Substitutions in a minibinder against a Paenibacillus DUF1934 protein

The target is a DUF1934 domain-containing protein from Paenibacillus: MATGTTVQLTVESRHDGETYVQQVEGSLYRKEGTVYLRYPETDEAMGRTMTTVKIVPMEVKIIRHGEVESDQMFMVGRKLPGTYRTPFTALSLETDTQRIEADIAENTGKLQLNYDLYVNGELAGNYTIKMNYQEV

The starting binder has 69 residues: NIRRKMRRLLRALEEIAEEGLFSDEAKEVYRRYKRAFERRKSARFSLRMLYFILVYYFAPALRRYRRRR

Modelled complex:
């Protein structure tokens, strides 16, 4: 895999009336108009898992590999299918995305996602995810 | 109320665990997601997500537990 540029990443997640903040070192990679942001998950419940965020105009995909295997797609106005798997559990996900905002520059960037998450067809919560990165 | 459902679920799972009925795998799954719930420190898991993970993984054991009650 091509080597990316090292970035400092802040991931803010809001759900259930609470805000959670992760600060982690990750990698930024660009290919053919697509921005890729990769970082290791720091949440113990995720185990050893790497997250990749793919950003293109009007669409974001979040992919996880490792102890958690998952994917989620985000497009405003679309309820899109996804998956979540561990050695122990497999769930069908859906994301009903309300807002995507991305301000992506060469050395810094911001991404915000607002969406409803469904698990096996049932509403599981409303999420806001904000990511900010800065090249080191 | 999802918090109430989760507490009820965890009580049932704890009783099953105390009877020695969990495999080593089941013990680890229970510990991992119970800790995520108790610490309220999961950036990726809403309460409903944690609830569904536990309900779906432990469904057979929960059905057996409910029959005995």
């Amino acid at each position: 895999m091509a080597t990316g540029t090292t970035v400092q990443l802040t991931v803010e997640s809001r759900h259930d009336g609470e805000t959670y903040v992760q600060q982690v070192e990750g990698s930024l990679y660009r290919k053919e108009g697509t921005v890729y942001l990769r970082y290791p998950e720091t949440d113990e419940a995720m185990g050893r898992t790497m997250t990749t965020v793919k950003i293109v105009p009007m669409e974001v995909k979040i992919i996880r590999h490792g102890e958690v295997e998952s994917d989620q797609m985000f497009m405003v106005g679309r309820k899109l299918p996804g998956t979540y798997r561990t050695p122990f559990t497999a769930l069908s996900l859906e994301t009903d995305t309300q807002r995507i905002e991305a301000d992506i520059a060469e050395n810094t960037g911001k991404l915000q996602l607002n969406y409803d998450l469904y698990v096996n067809g049932e509403l599981a919560g409303n999420y806001t995810i904000k990511m900010n990165y800065q090249e080191v | 109320n999802i918090r109430r459902k989760m507490r009820r679920l965890l009580r049932a799972l704890e009783e099953i665990a105390e009877e020695g009925l969990f495999s080593d795998e089941a013990k680890e799954v229970y510990r991992r997601y119970k800790r995520a719930f108790e610490r309220r420190k999961s950036a990726r898991f809403s309460l409903r997500m944690l609830y569904f993970i536990l309900v779906y993984y432990f469904a057979p054991a929960l059905r057996r537990y409910r029959r005995r009650r």

The site on the target has a hydrophobic side, including Tyr84, Phe88, Leu91 and Val119, and a more polar side around His15, Asp43, Glu44 and Glu67. The binder meets it with its second and third helices and the loop between them. All structures and binding effects here are computed rather than measured, so they may be mistaken. Each design is built from the best one so far, the incumbent, and compared with it.

A43S+P60E is favored by the calculation and becomes the incumbent. In the binder's loop, Ala43 contacts target Ser13 and Gln22, whereas serine lies against target Tyr20 and hydrogen-bonds to target Asp43 through both backbone and side chain. Binder Lys41 also gains backbone hydrogen bonds. Position 60 has no steady contact either way, but removing a proline may help the third helix, so the credit cannot be assigned.

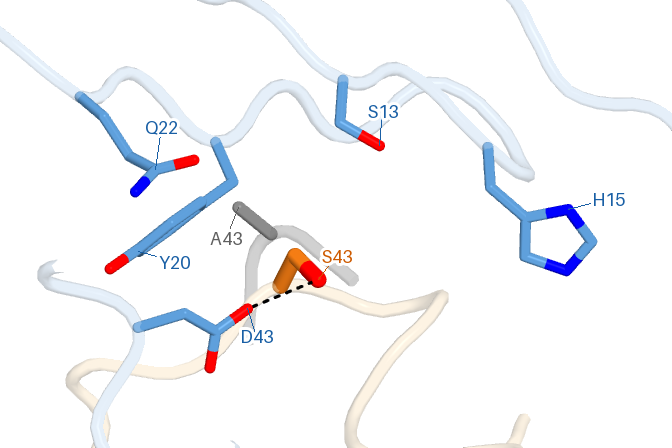
A43S near Ser13, Tyr20, Gln22 and Asp43 of the target, with the old side chain gray, the new one orange and target residues blue. Dashes in these pictures mark polar contacts in a single prediction; the discussion ignores those that don't recur across predictions.

R44S+F45A comes out about even, and the incumbent stays. Binder Ser44 replaces arginine's salt bridge to target Glu18 with hydrogen bonds to that residue and His15. Binder Ala45 reaches target His15 and Tyr127 but gives up most of the phenylalanine's packing. The new polar contacts may offset that loss.

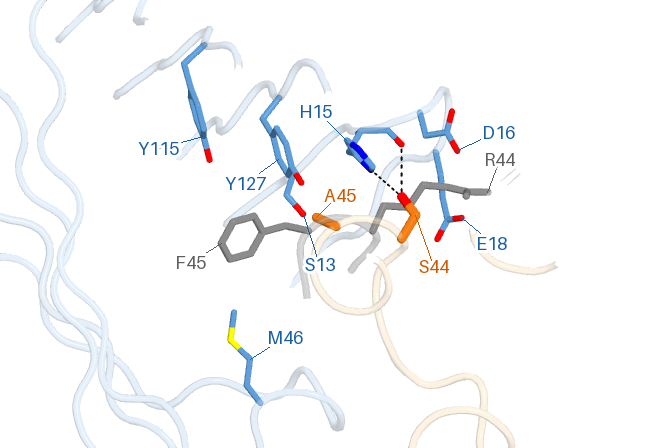
R44S+F45A with target His15, Glu18, Met46 and Tyr127.

The calculation disfavors S43Y+F45L. It cannot place this binder reliably, so there are no new contacts to read. Plausibly, tyrosine is too bulky for the spot where serine bonds to target Asp43, though the smaller side chain at binder position 45 could also contribute.

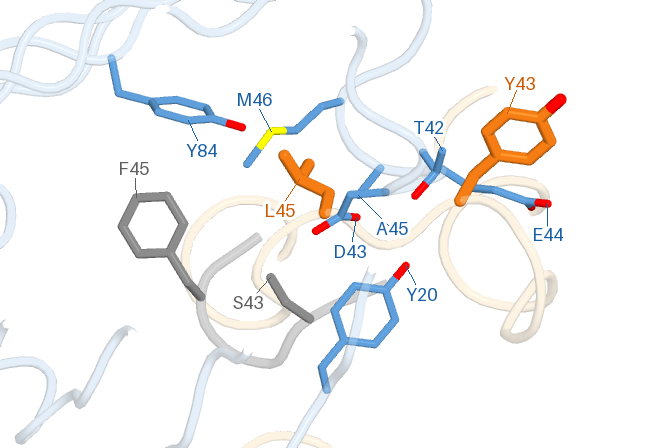
S43Y+F45L laid onto the earlier design's pose, with target Tyr20, Asp43, Met46 and Tyr84.

K41R+S43L is also disfavored. Binder Arg41 keeps none of lysine's contacts with target Tyr20 and Glu44, and binder Leu43, lacking a hydroxyl, only grazes target Tyr20 and Asp43. The binder shifts, which suggests that the lost hydrogen bonds help position its loop.

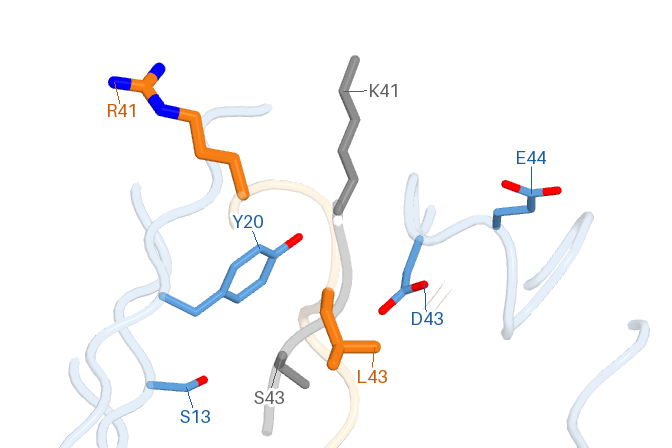
K41R+S43L with target Tyr20, Asp43 and Glu44.

R44G is favored and carried forward. The binder's arginine rests against target His15 and forms a salt bridge with Glu18, while glycine merely brushes target His15 and Tyr127. These contacts do not explain the gain. Glycine may let the loop adopt a more comfortable backbone conformation.

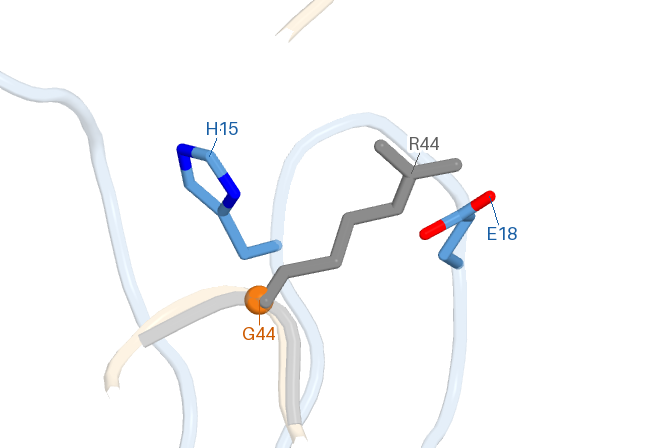
R44G with target His15 and Glu18.

E28R+Y57F is strongly disfavored by the calculation. Position 28, in the binder's second helix, has no lasting target contact, and either ring at position 57 lies against target Phe88. The losses appear elsewhere, including binder Tyr33 against Phe88 and binder Ser43 against target Tyr20. Reversing a charge in an already arginine-rich binder might disturb its helices, but the cause is unclear.

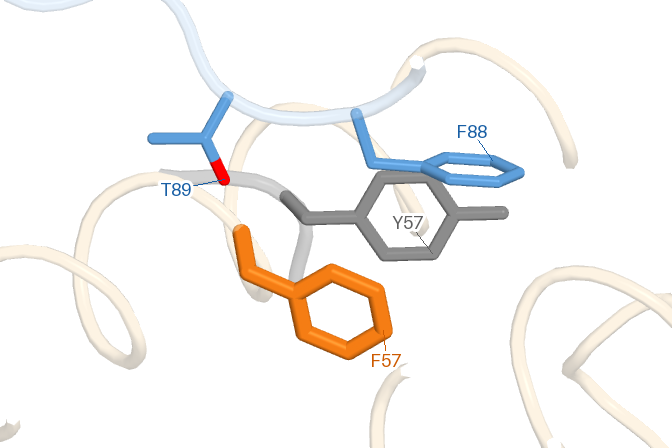
Y57F with target Phe88 and Thr89.

The calculation also heavily disfavors E25V+M49F. In the binder's third helix, Met49 contacts target Tyr84, Leu91, Leu93 and Val119, whereas phenylalanine here reaches only Tyr84 and Leu117. The rigid ring may fit this pose poorly. Position 25 has no steady contact before or after, but valine is a weaker helix former than glutamate and could share the blame.

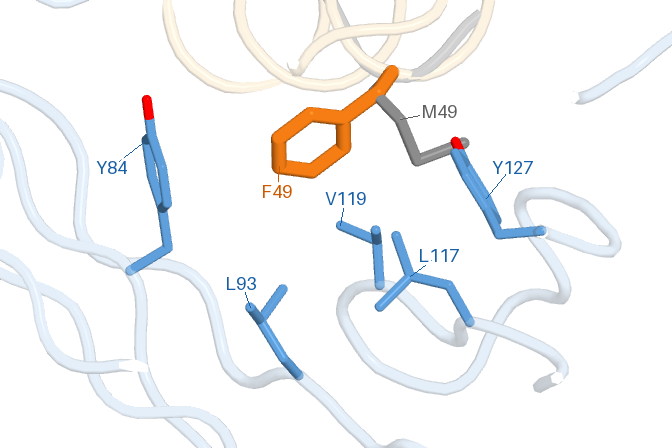
M49F with target Tyr84, Leu93, Leu117 and Val119, the old binder laid onto the new pose.

A36V+F45I is disfavored by a wide margin. Binder Val36 makes firmer contact with target Ala45, but binder Ile45 scarcely reaches target Met46, where phenylalanine also engages Gln72, Tyr84, Leu117 and Tyr127. Lost packing is probably not the whole story, since alanine is tolerated here alongside R44S. Isoleucine's branching next to the backbone may suit the loop badly.

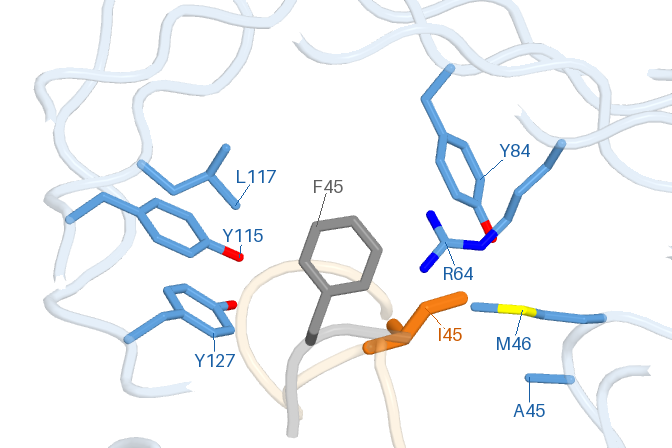
F45I with target Met46, Tyr84, Leu117 and Tyr127.

R32K+S42L makes little difference and is not kept. Lysine at binder position 32 preserves the salt bridge to target Glu67, as expected for another long, positive side chain. Binder Leu42 loses serine's hydrogen bonds to target Asp43 and the Ala45 backbone, so those appear dispensable in this setting.

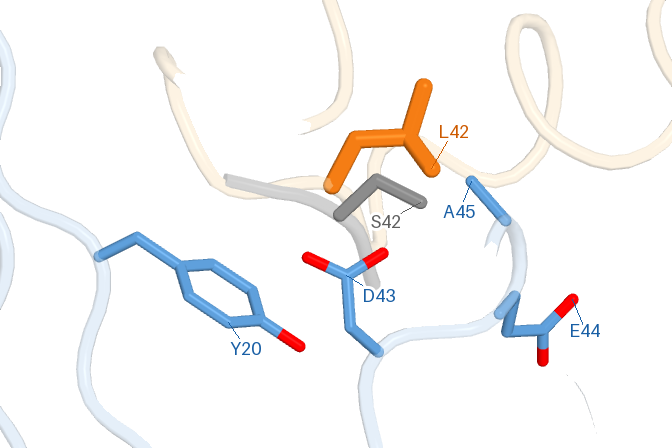
S42L with target Tyr20, Asp43 and Ala45.

With R48K+Y56S+Y57F, the calculation favors the new design, which takes over as incumbent. Binder Lys48 and Phe57 keep their predecessors' contacts with target Ala124 and Phe88, respectively. Binder Ser56 gives up tyrosine's contacts with target Leu91 and Asn120, stays against Thr89 and hydrogen-bonds to the Ala90 backbone. The pose shifts, bringing binder Ala26 onto Phe88. The smaller residue at 56 may permit this reseating, although no substitution is isolated. Y57F is evidently acceptable in this company.

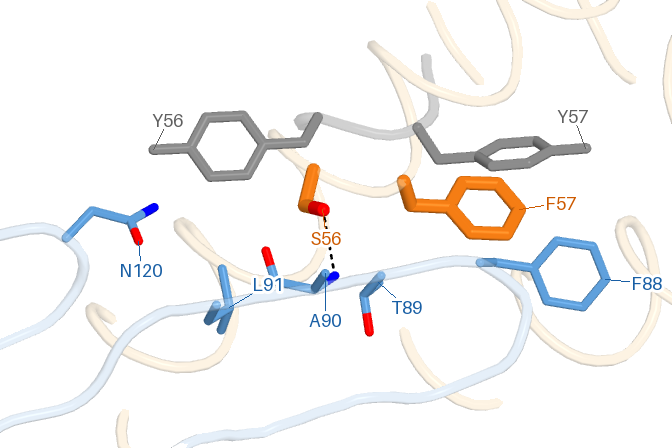
Y56S+Y57F with target Phe88, Thr89, Ala90, Leu91 and Asn120.

R32Y+F52P is strongly disfavored, and no dependable pose emerges. Tyrosine cannot reproduce binder Arg32's salt bridge to target Glu67. Proline removes the ring that covers target Val119, Glu122 and Ala124, and probably distorts the third helix too. Either change could be responsible.

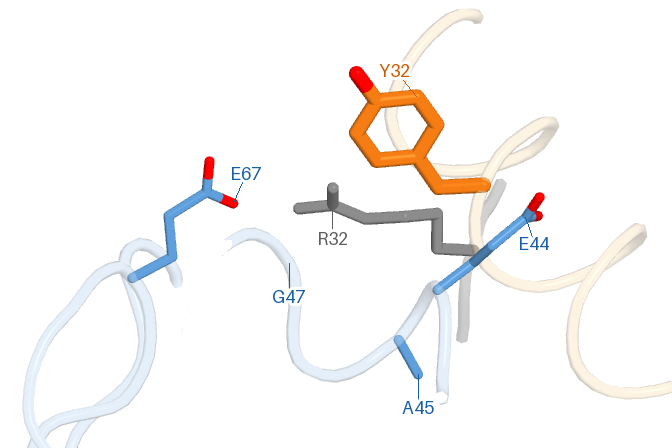
R32Y with target Glu44, Ala45 and Glu67.

The calculation sharply disfavors S46G+I53E. Binder Gly46 loses serine's contacts with target His15 and Tyr127, bonding instead to target Asp43 as the pose shifts. At binder position 53, isoleucine's packing against target Tyr84 gives way to glutamate's hydrogen bonds with Thr86 and Thr89. Those bonds may not repay the cost of putting a charge against target Leu91.

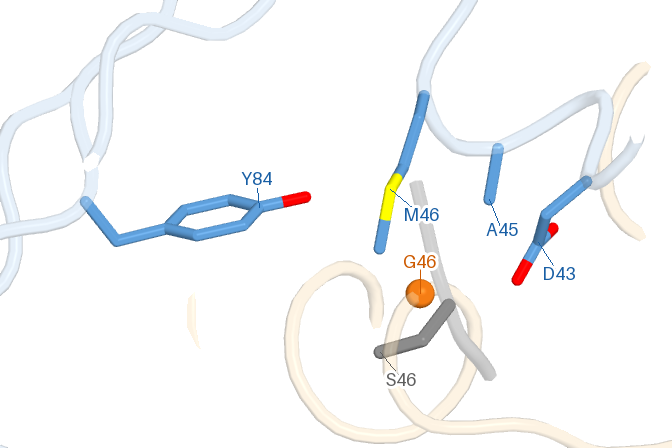
S46G with target Asp43, Met46 and Tyr84, the old binder laid onto the new pose.

Y33F+F57L is disfavored. The two binder positions keep their respective partners, target Ala45 and Phe88, but hydrogen bonds disappear between binder Ser43 and target Asp43 and between binder Ser56 and target Ala90. Modest packing changes may be disturbing polar contacts some distance away.

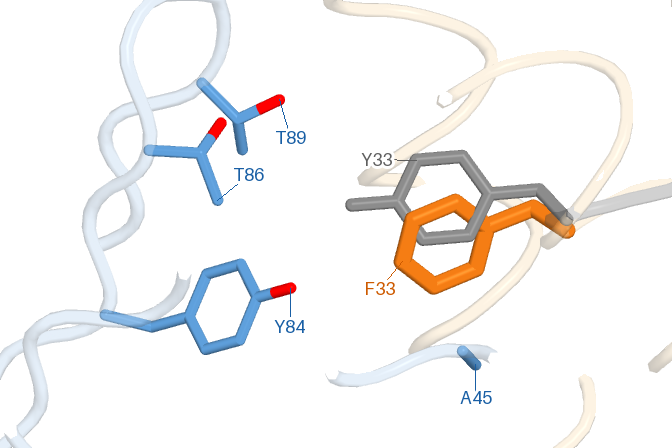
Y33F with target Ala45, Tyr84, Thr86 and Thr89.

The calculation is indifferent to L47P, so leucine stays. Binder Leu47 has no persistent contact, and proline only skims target His15 and Asp16. This position lies at the start of the third helix, where proline is generally easier to accommodate than in the middle.

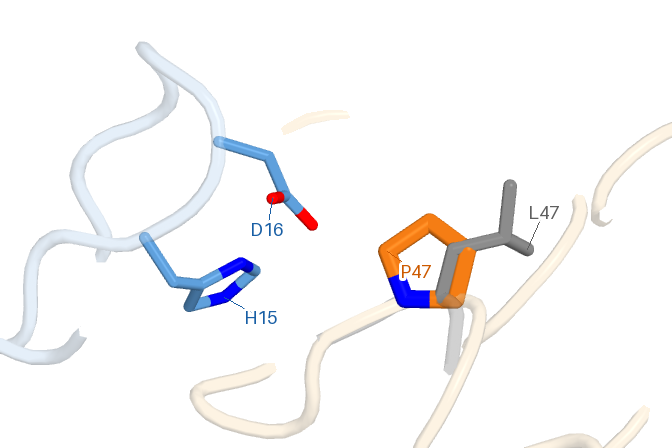
L47P with target His15 and Asp16.

G44H+A61V is favored, and both substitutions pass into the incumbent. Binder Gly44 by now has a backbone hydrogen bond to target Asp43. Histidine instead sits against target Glu41, Asp43 and Met46, bonding to Glu41 and, through its backbone, to target Tyr127. Binder Val61 reaches target Phe88, which alanine does not steadily touch. Either the polar or the hydrophobic addition could account for the gain.

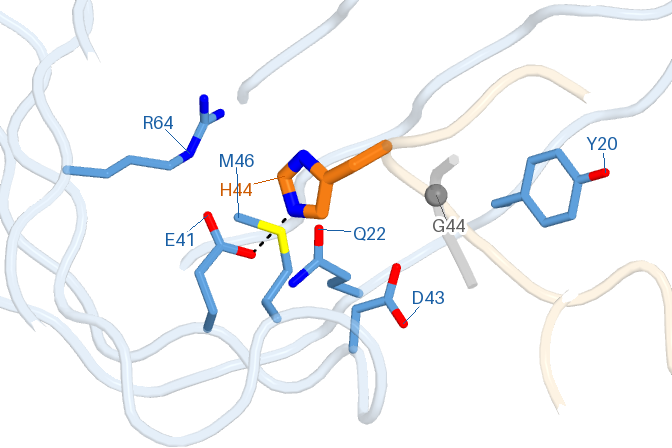
G44H with target Glu41, Asp43 and Met46.

The calculation disfavors E25R+S56H. Binder Arg25 keeps glutamate's contact with target Phe88 and adds a salt bridge to Glu67. Binder His56 adds contact with target Leu91 but forfeits serine's hydrogen bond to the Ala90 backbone. That loss may outweigh the additions, or the extra positive charge may be unwelcome on the binder.

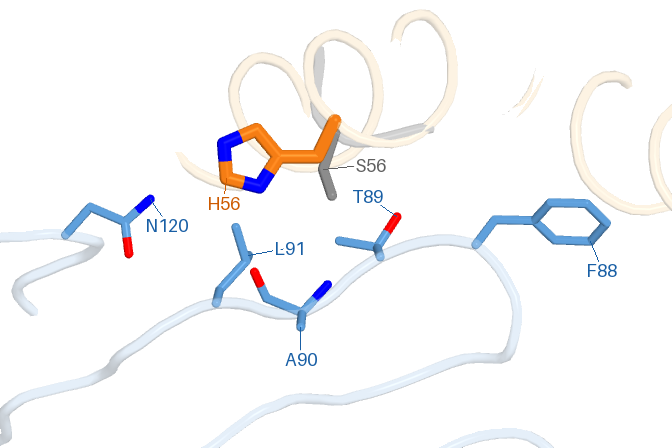
S56H with target Thr89, Ala90 and Leu91.

E25D leaves the prediction essentially unchanged and is not adopted. Both acids lie against target Phe88, so the exact length of this binder side chain seems to matter little.

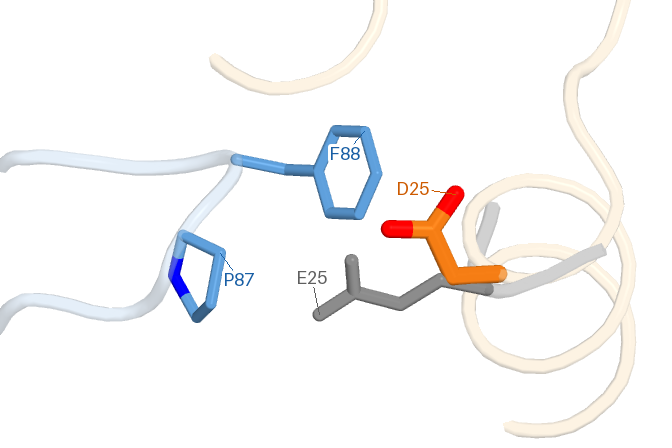
E25D with target Pro87 and Phe88.

H44G+M49F is favored by the calculation and replaces the incumbent. Binder Gly44 trades histidine's contacts for backbone hydrogen bonds to target His15 and Asp43. Binder Phe49 keeps methionine's contacts with target Tyr84 and Val119 and adds Leu91 and Leu117, while binder Phe52 also gains Leu91. The contrast with E25V+M49F may mean that the ring fits better after the intervening shift in pose, or that E25V causes the earlier setback. Nor does this pair establish that glycine alone beats histidine.

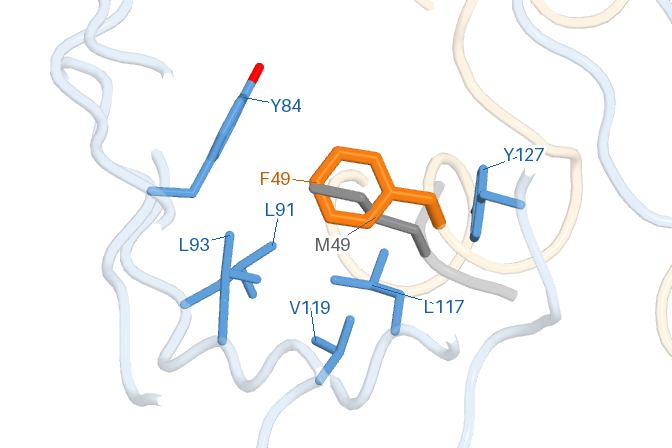
M49F with target Tyr84, Leu91, Leu117 and Val119.

That design is the best overall, strongly favored over the start and with a confidently predicted interface. It carries A43S+R44G+R48K+M49F+Y56S+Y57F+P60E+A61V, and its sequence is: NIRRKMRRLLRALEEIAEEGLFSDEAKEVYRRYKRAFERRKSSGFSLKFLYFILVSFFAEVLRRYRRRR

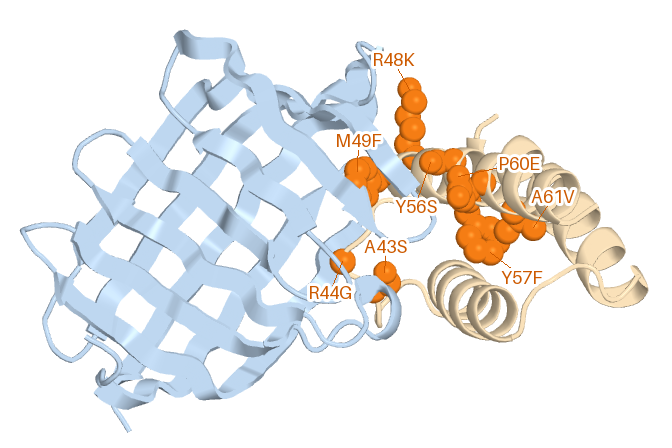
The whole final complex, with the target pale blue, the binder pale orange and side chains that differ from the start as orange spheres.

Against this target, the predictions favor a hydrophobic face on the binder's third helix, with Phe49, Phe52 and Ile53 together covering target Tyr84, Leu91, Leu117 and Val119. Target Phe88 is surrounded from both helices, notably by binder Ala26, Val29, Phe57 and Val61, while a small serine at position 56 bonds to the target backbone. Positive side chains meet the target's acids: binder Arg32, Arg35, Arg40 and Lys48 pair with target Glu67, Glu44, Glu18 and Glu122, respectively.

In the binder's loop, the favored arrangement uses Ser43, Gly44 and Ser46 to hydrogen-bond with target Asp43, His15 and Tyr127, with binder Phe45 against target Ala45 and Met46. Histidine at 44 also appears in a favored design. The predictions argue against bulky residues at binder position 43, leucine or isoleucine at 45, proline at 52, a charge at 53, and arginine in place of the acids at 25 and 28. Each of those warnings comes from paired substitutions, so it is best treated as a caution that depends on the rest of the binder.